Engineer: This site on a HigB family toxin from Rhodobacterales mixes greasy strand residues with lysines and small polar groups. How does a 75-residue helical minibinder cover the greasy parts without burying polar groups unpaired?

The target is: MLMIVVSTGRIESFIANHKRGQEAAGALRAWHKEAKAATWANPGELRDQYPKARPVGKGSGVTIFNIKGNHFRLVVKINYQAGVIKIEFIGTHKEYDNIDVGTVTWKN

The starting binder is: SREMRRRMRRLGRYVAEVLLAAFGLGMTEEDAEEMFDALVETVEDRLGVRLTRRDKRELRRIFERALRRHRAANQ

Predicted structure:
Amino acid sequence: MLMIVVSTGRIESFIANHKRGQEAAGALRAWHKEAKAATWANPGELRDQYPKARPVGKGSGVTIFNIKGNHFRLVVKINYQAGVIKIEFIGTHKEYDNIDVGTVTWKN
Amino acid sequence: SREMRRRMRRLGRYVAEVLLAAFGLGMTEEDAEEMFDALVETVEDRLGVRLTRRDKRELRRIFERALRRHRAANQ
């Protein structure tokens, strides 16, 4: 069962509007294509494909991906049972250091 | 086709489950169109066929019905 990825507008907005967005464009679009085709049933299967991905908190579904090496962080929430992924955050490593990943809330 | 529309109606529980999961993750109603497009792709993959315009219209009716039920449940 393929994963359904939502809030993908965050990826395209980052690419179009962020000062370093074009630098990340290829890697972000590749990630999106791979996620749409994925059939991850649990965090273990996700980590088989993305060994450096970091699940955050037990049972939260929050997962952090490295994009284009260590340059960018992509944070998502995943419901494995339904096969749904929501994009929560995309930013540089430095911008990532300033968010609360446990709850994945935007800090303005 | 008639048979495809019957299959999509039987997928109604799947559509509802997906929407509940998406709203549980914090999807907004503004995300609904992107969600519908992703759902079309997933249904096409699950059934191994491409949906006609008529089939997509029926899937949209199912999707919108599930959204209305979610809104009613959260009043």

Analyst: All structures and binding outcomes here are computed, not measured. The binder starts with two helices against the site. On the first, Tyr14, Val18 and Ala21 meet the target's Met1, Ile4 and Asn79/Val84 respectively, while Leu25 lies against Lys77, Ile78, Asn79, Val84 and Lys86. On the second, Asp31 and Glu34 hydrogen-bond to the target's Ser7 and Thr8, Met35 covers Ile4 and Val6, Glu41 pairs with Lys36, and Asp45 rests on Leu2.

Engineer: How is binding affected by Ala22Val in the binder?

Analyst: Very negatively, in the prediction. Ala22, on the first helix, only grazes the target's Val84, and with valine no reliable pose emerges. A branched side chain may need more room than there is.

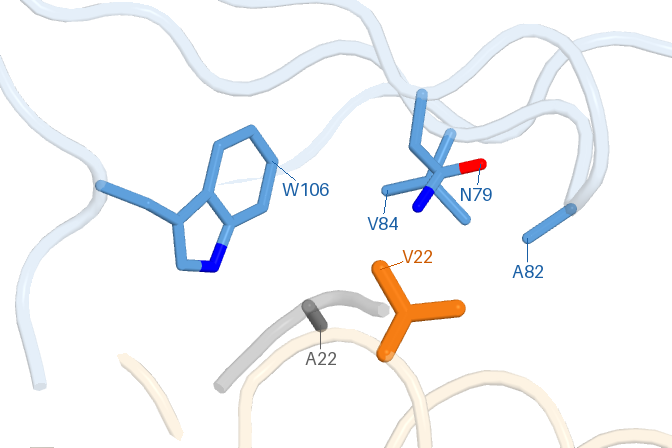
Ala22Val near the target's Asn79, Ala82, Val84 and Trp106, with the old side chain gray, the new one orange and target residues blue. Throughout, dashed lines are the polar contacts of just the one model drawn; only those that persist from model to model count as bonds in the text.

Engineer: Is Asp45Asn an upgrade over the starting design?

Analyst: No, it's predicted to be a sideways move. Asn45 gives up steady contact with the target's Leu2, and the Asp31 hydrogen bond to Ser7 disappears, while Tyr14, Val18 and Glu41 gain packing. These changes may offset each other. We keep the starting design.

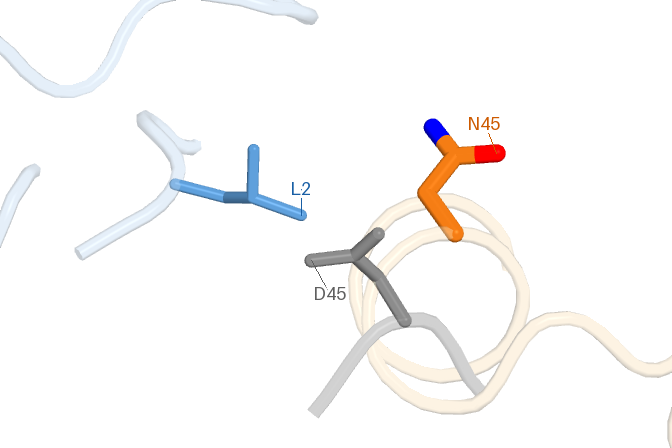
Asp45Asn beside the target's Leu2.

Engineer: Does the Leu25Gln/Ala38His mutant bind less or more avidly?

Analyst: Far less avidly, by prediction, with no dependable pose. Glutamine puts a polar amide where leucine lay across the target's strands, and histidine adds a ring where Ala38 skimmed Ile4 and Val5. Either could be responsible.

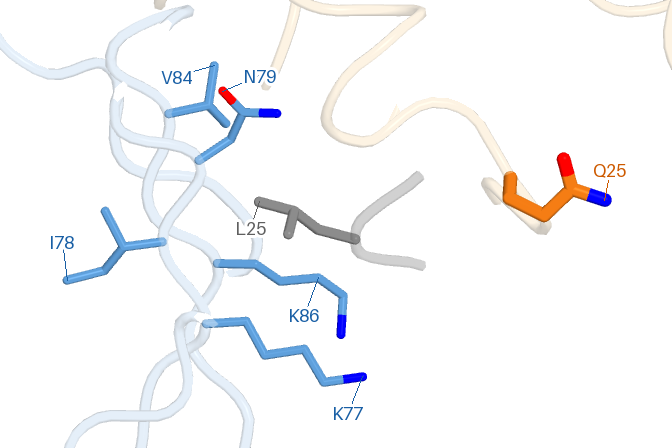
Leu25Gln overlaid on the earlier pose, with the target's Lys77, Ile78, Asn79, Val84 and Lys86.

Engineer: Does Tyr14Phe/Asp31Lys reduce the binder's hold?

Analyst: Yes, the predicted hold drops sharply, and the binder can't be placed with confidence. Phenylalanine removes the hydroxyl from the ring that met the target's Met1. Lysine replaces a hydrogen-bond acceptor for Ser7 with a positive charge near the target's Arg10 and Lys86. That looks unfavorable, but the two effects aren't separated.

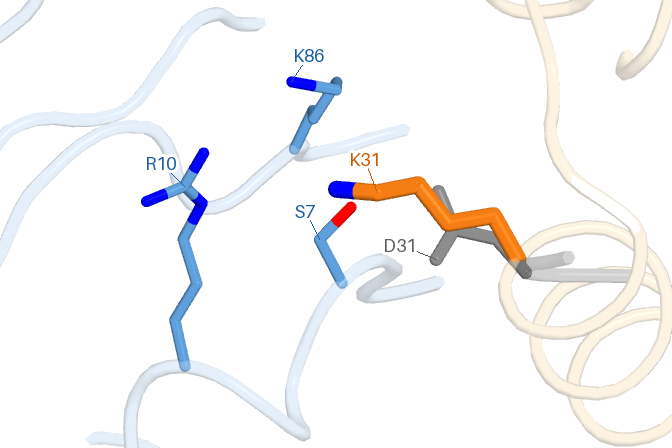
Asp31Lys overlaid on the earlier pose, with the target's Ser7, Arg10 and Lys86.

Engineer: What does Ala38Gly do to binding?

Analyst: It improves predicted binding, making this the best design so far. Ala38 brushed the target's Ile4 and Val5, while glycine brushes only Ile4. The binder's Met27 gains packing on Val6, and Val18 loses Ile4. The second helix may settle differently, though the contacts don't clearly explain the gain.

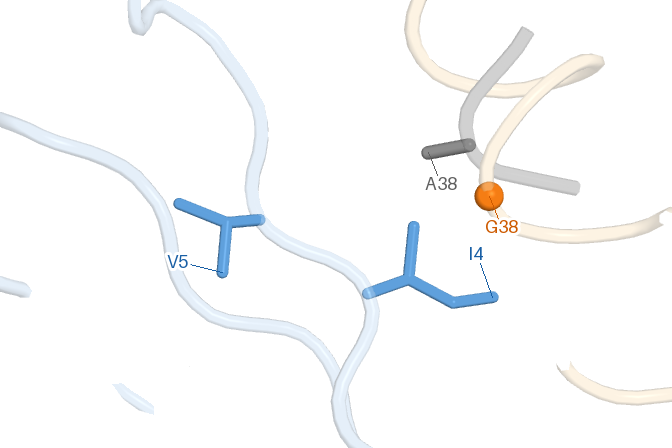
Ala38Gly beside the target's Ile4 and Val5.

Engineer: With Gly38 in place, is Asp31Ile an upgrade?

Analyst: No, it's a large predicted downgrade. Asp31 hydrogen-bonds to both the backbone and side chain of the target's Ser7. Isoleucine's side chain can do neither and merely grazes Lys86. Ala21 and Leu25 also lose Asn79, and Leu25 loses Ile78, so the aspartate may help seat both helices.

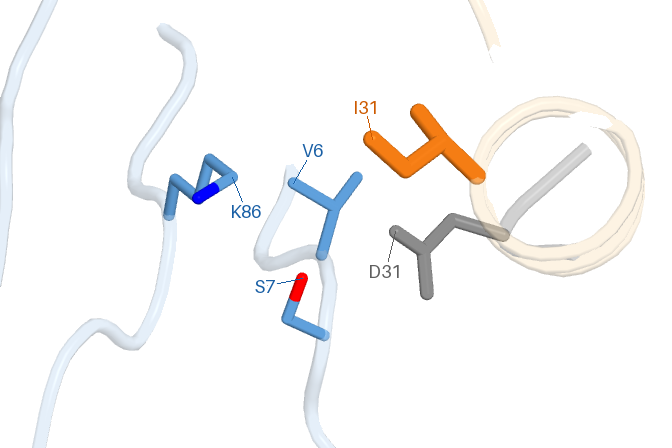
Asp31Ile with the target's Val6, Ser7 and Lys86.

Engineer: Does Leu25Trp/Leu39Phe/Glu41Trp/Arg46Val bind less or more avidly than the best design so far?

Analyst: Much less avidly in the model, which yields no trustworthy pose. Tryptophans replace the leucine on the strands and the glutamate paired with the target's Lys36. Leu39 and Arg46 had only faint contact with Ile4 and Met1. Crowding and the lost salt bridge are both plausible causes.

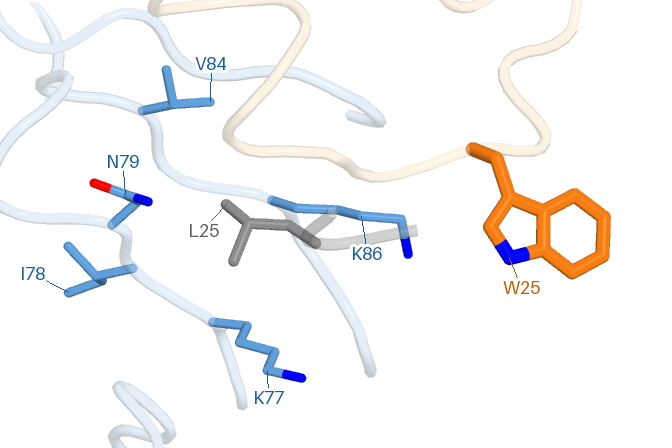
Leu25Trp overlaid on the earlier pose, with the target's Lys77, Ile78, Asn79, Val84 and Lys86.

Engineer: Does Glu17Asp loosen the hold?

Analyst: No, the predicted hold is essentially unaffected. Both acids just skim the target's Ala82 from the first helix, so shortening the side chain probably costs little. Glu17 stays.

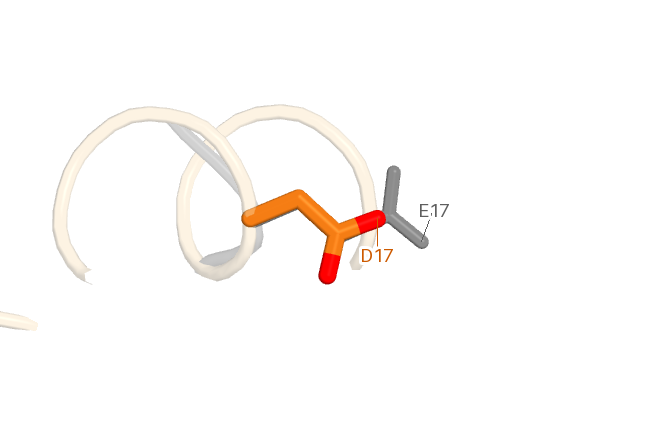
Glu17Asp, with no target residue close enough to draw.

Engineer: How is binding affected by Ala22Val now that the binder carries Gly38?

Analyst: Very negatively again, by prediction. Valine now packs against the target's Asn79 and Ala82, but the binder shifts. Leu19 picks up Ile4 and Phe23 picks up Val6 and Lys86, while Tyr14 loses Met1, Ala21 loses Asn79 and Leu25 loses Lys77. The extra bulk seems to force a poorer fit despite the new contacts.

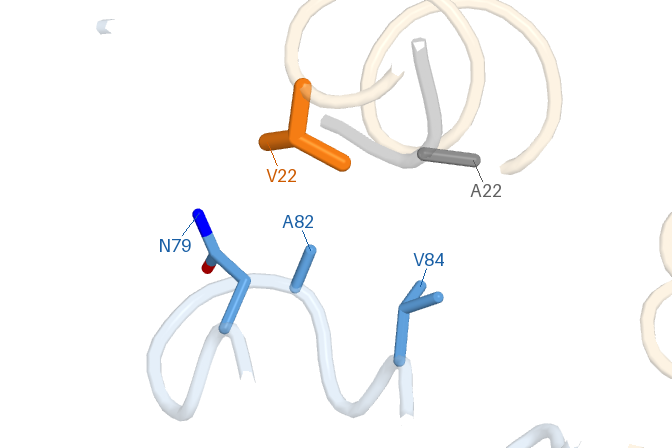
Ala22Val with the target's Asn79, Ala82 and Val84, the old binder overlaid on the new pose.

Engineer: Is Ala22Gly/Asp45His an upgrade?

Analyst: Yes, it's a predicted upgrade and becomes the best design so far. Gly22 still skims the target's Val84, and His45 rests on Leu2 as aspartate did. Glycine may ease a tight spot, and a ring may suit leucine better than a carboxylate does, but the contacts can't assign the credit.

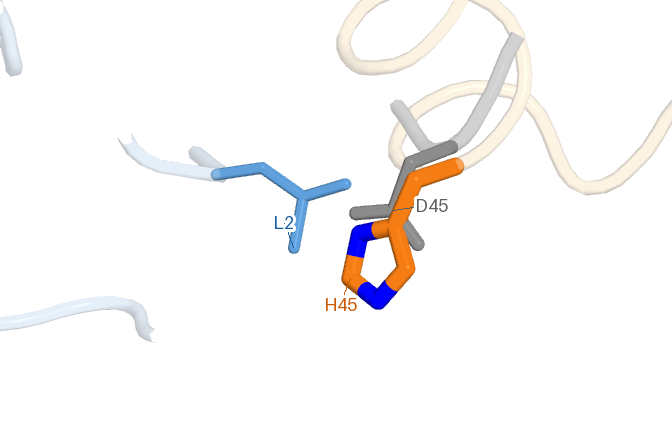
Asp45His beside the target's Leu2.

Engineer: Against that design, does Tyr14Val/Leu25Met bind less or more avidly?

Analyst: Less avidly, the prediction says. Val14 still meets the target's Met1, and Met25 keeps leucine's partners and adds Ile85, though the binder's Arg46 loses Met1. The smaller valine or the more flexible methionine could be the cost. Touching more residues needn't mean fitting better.

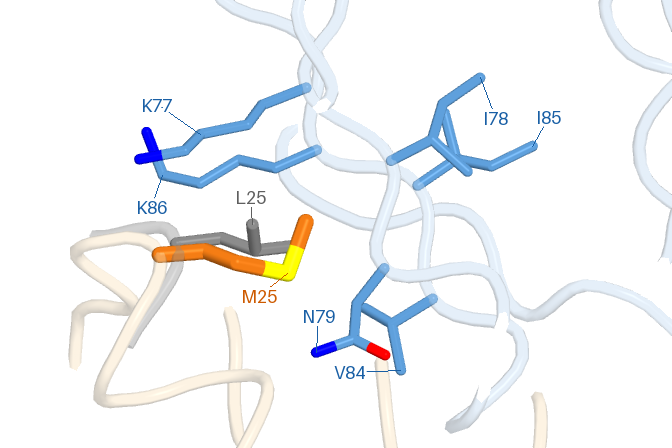
Leu25Met with the target's Lys77, Ile78, Asn79, Val84, Ile85 and Lys86.

Engineer: Does Leu25Pro/Glu34Asp reduce the hold?

Analyst: Yes, the modelled hold is greatly reduced. Asp34 keeps glutamate's packing on the target's Val6 and Thr8 and its hydrogen bonds to Ser7 and Thr8. Pro25 makes no lasting contact, and the binder moves, gaining contacts through Val18, Leu19 and Gly22 but losing some through Tyr14, Ala21 and Asp31. Proline, which also disrupts helices, is the likelier cause, though it isn't isolated.

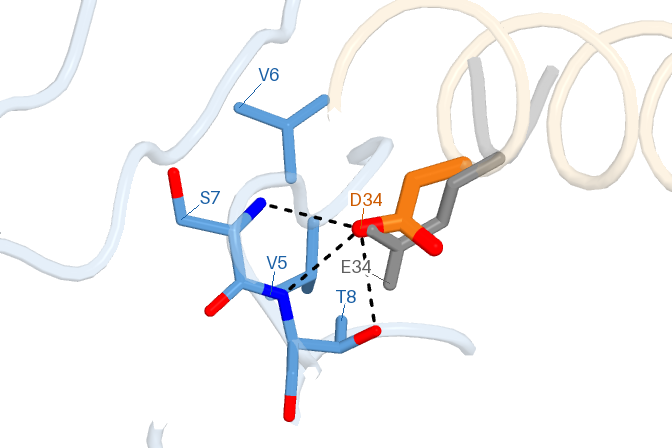
Glu34Asp with the target's Val5, Val6, Ser7 and Thr8.

Engineer: How is binding affected by Leu19Ile/Glu30Asp/Gly38Ala/Thr42Val?

Analyst: Positively, in the prediction, so all four are carried forward. Positions 19 and 30 have no steady target contact before or after. The restored Ala38 now packs against the target's Ile4. Val42 keeps Leu2 and gains Ile4, giving up threonine's contact with Met1 and hydrogen bond to the Leu2 backbone. Val18 and Ala21 gain Val84 as Met35 loses it. Better nonpolar cover of Ile4 is a plausible reason, and the earlier advantage of Gly38 may have depended on its neighbors.

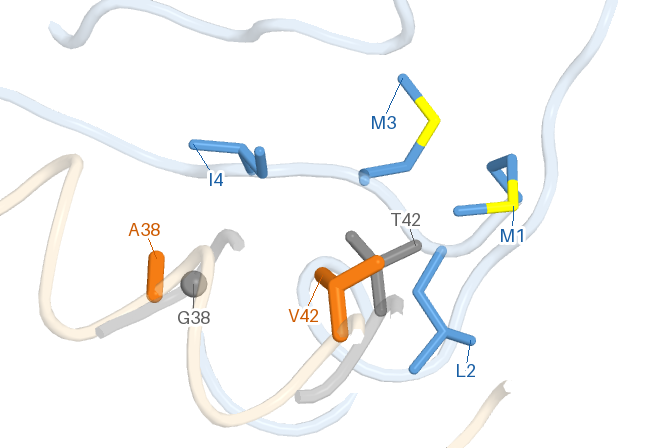
Thr42Val and Gly38Ala with the target's Met1, Leu2, Met3 and Ile4.

Engineer: Is Glu29Asp an upgrade on that?

Analyst: No, it's a steep predicted downgrade, with no credible pose. Glu29, on the second helix, has no stable contact with the target, so the contacts don't explain this. Aspartate favors helices less than glutamate does and might disturb the binder's own shape.

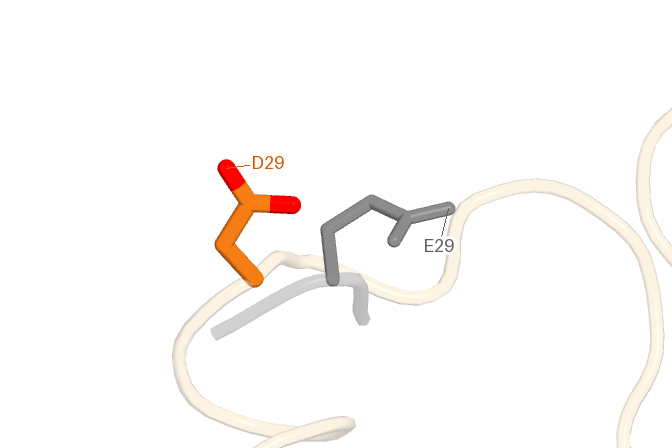
Glu29Asp overlaid on the earlier pose, with no target residue close enough to draw.

Engineer: Does Glu17Leu/Leu25Arg/Glu34Asp/Arg46Glu bind less or more avidly?

Analyst: Far less avidly, as computed, and its placement is unreliable. The mutant alters the residues meeting the target's Ala82 and Met1, shortens the acid at Ser7 and Thr8, and puts arginine between Lys77 and Lys86. Repulsion there is plausible, but no substitution can be singled out.

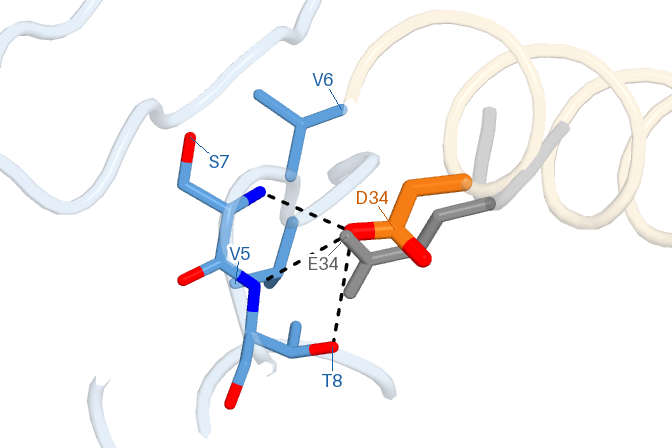
Glu34Asp with the target's Val5, Val6, Ser7 and Thr8.

Engineer: Does Leu25Val weaken the hold?

Analyst: Yes, the predicted hold is much weaker, with no convincing pose. Valine is nonpolar too, but shorter and branched next to the backbone. It probably can't span the target's strands from Lys77 to Lys86 as leucine does.

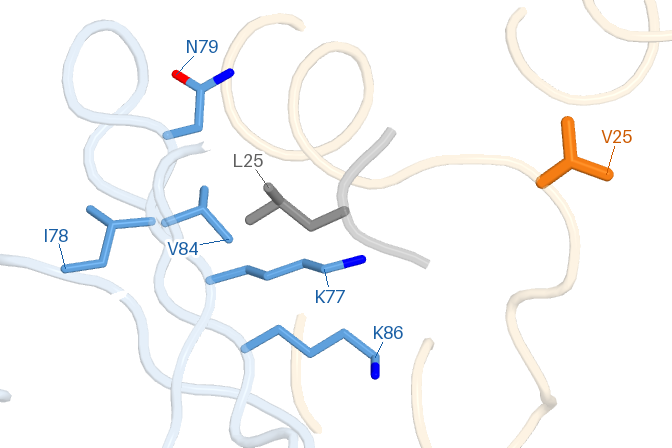
Leu25Val overlaid on the earlier pose, with the target's Lys77, Ile78, Asn79, Val84 and Lys86.

Engineer: How is binding affected by Leu25Phe?

Analyst: Negatively in the prediction, though less severely than with valine. Phenylalanine reaches the same target residues as leucine. Leu39 gains Ile4, but Asp31 loses its packing on Ser7. The ring seems to have the reach without quite the right shape.

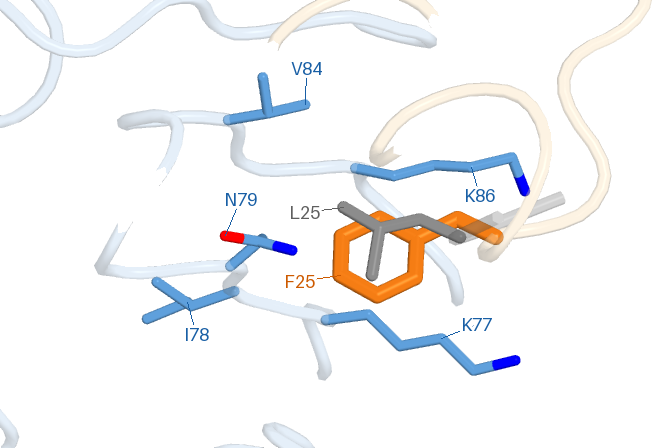
Leu25Phe with the target's Lys77, Ile78, Asn79, Val84 and Lys86.

Engineer: Which design is best overall?

Analyst: The one carrying Leu19Ile/Ala22Gly/Glu30Asp/Thr42Val/Asp45His, with position 38 back at alanine. It is predicted to bind far better than the start, with a confidently modelled interface.

Its sequence is: SREMRRRMRRLGRYVAEVILAGFGLGMTEDDAEEMFDALVEVVEHRLGVRLTRRDKRELRRIFERALRRHRAANQ

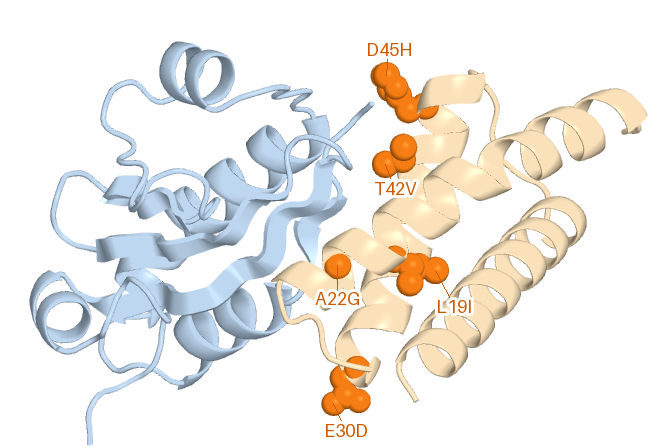
The final complex, with the target pale blue, the binder pale orange and side chains that differ from the start as orange spheres.

Engineer: So what does this target want from a binder?

Analyst: The predictions favor leucine at binder position 25, lying across the target's strands around Asn79 and Val84. Every mutant replacing it fares worse, though only valine and phenylalanine are tested alone. Nearby, Val18 and Ala21 cover Val84, and position 22 does best with glycine or alanine.

At the target's Ser7 and Thr8, they favor hydrogen-bond acceptors, supplied by Asp31 and Glu34, with Glu41 pairing with Lys36. Along the target's Leu2, Ile4 and Val6, they favor compact nonpolar cover from Val42, a small residue at 38, and Met35. His45 on Leu2, and Tyr14 and Arg46 on Met1, complete that edge, although their individual value is uncertain.

They argue against branched bulk at 22, a shorter or aromatic residue at 25, and a greasy one at 31. Even away from the interface, a conservative substitution such as Glu29Asp can carry a large predicted cost.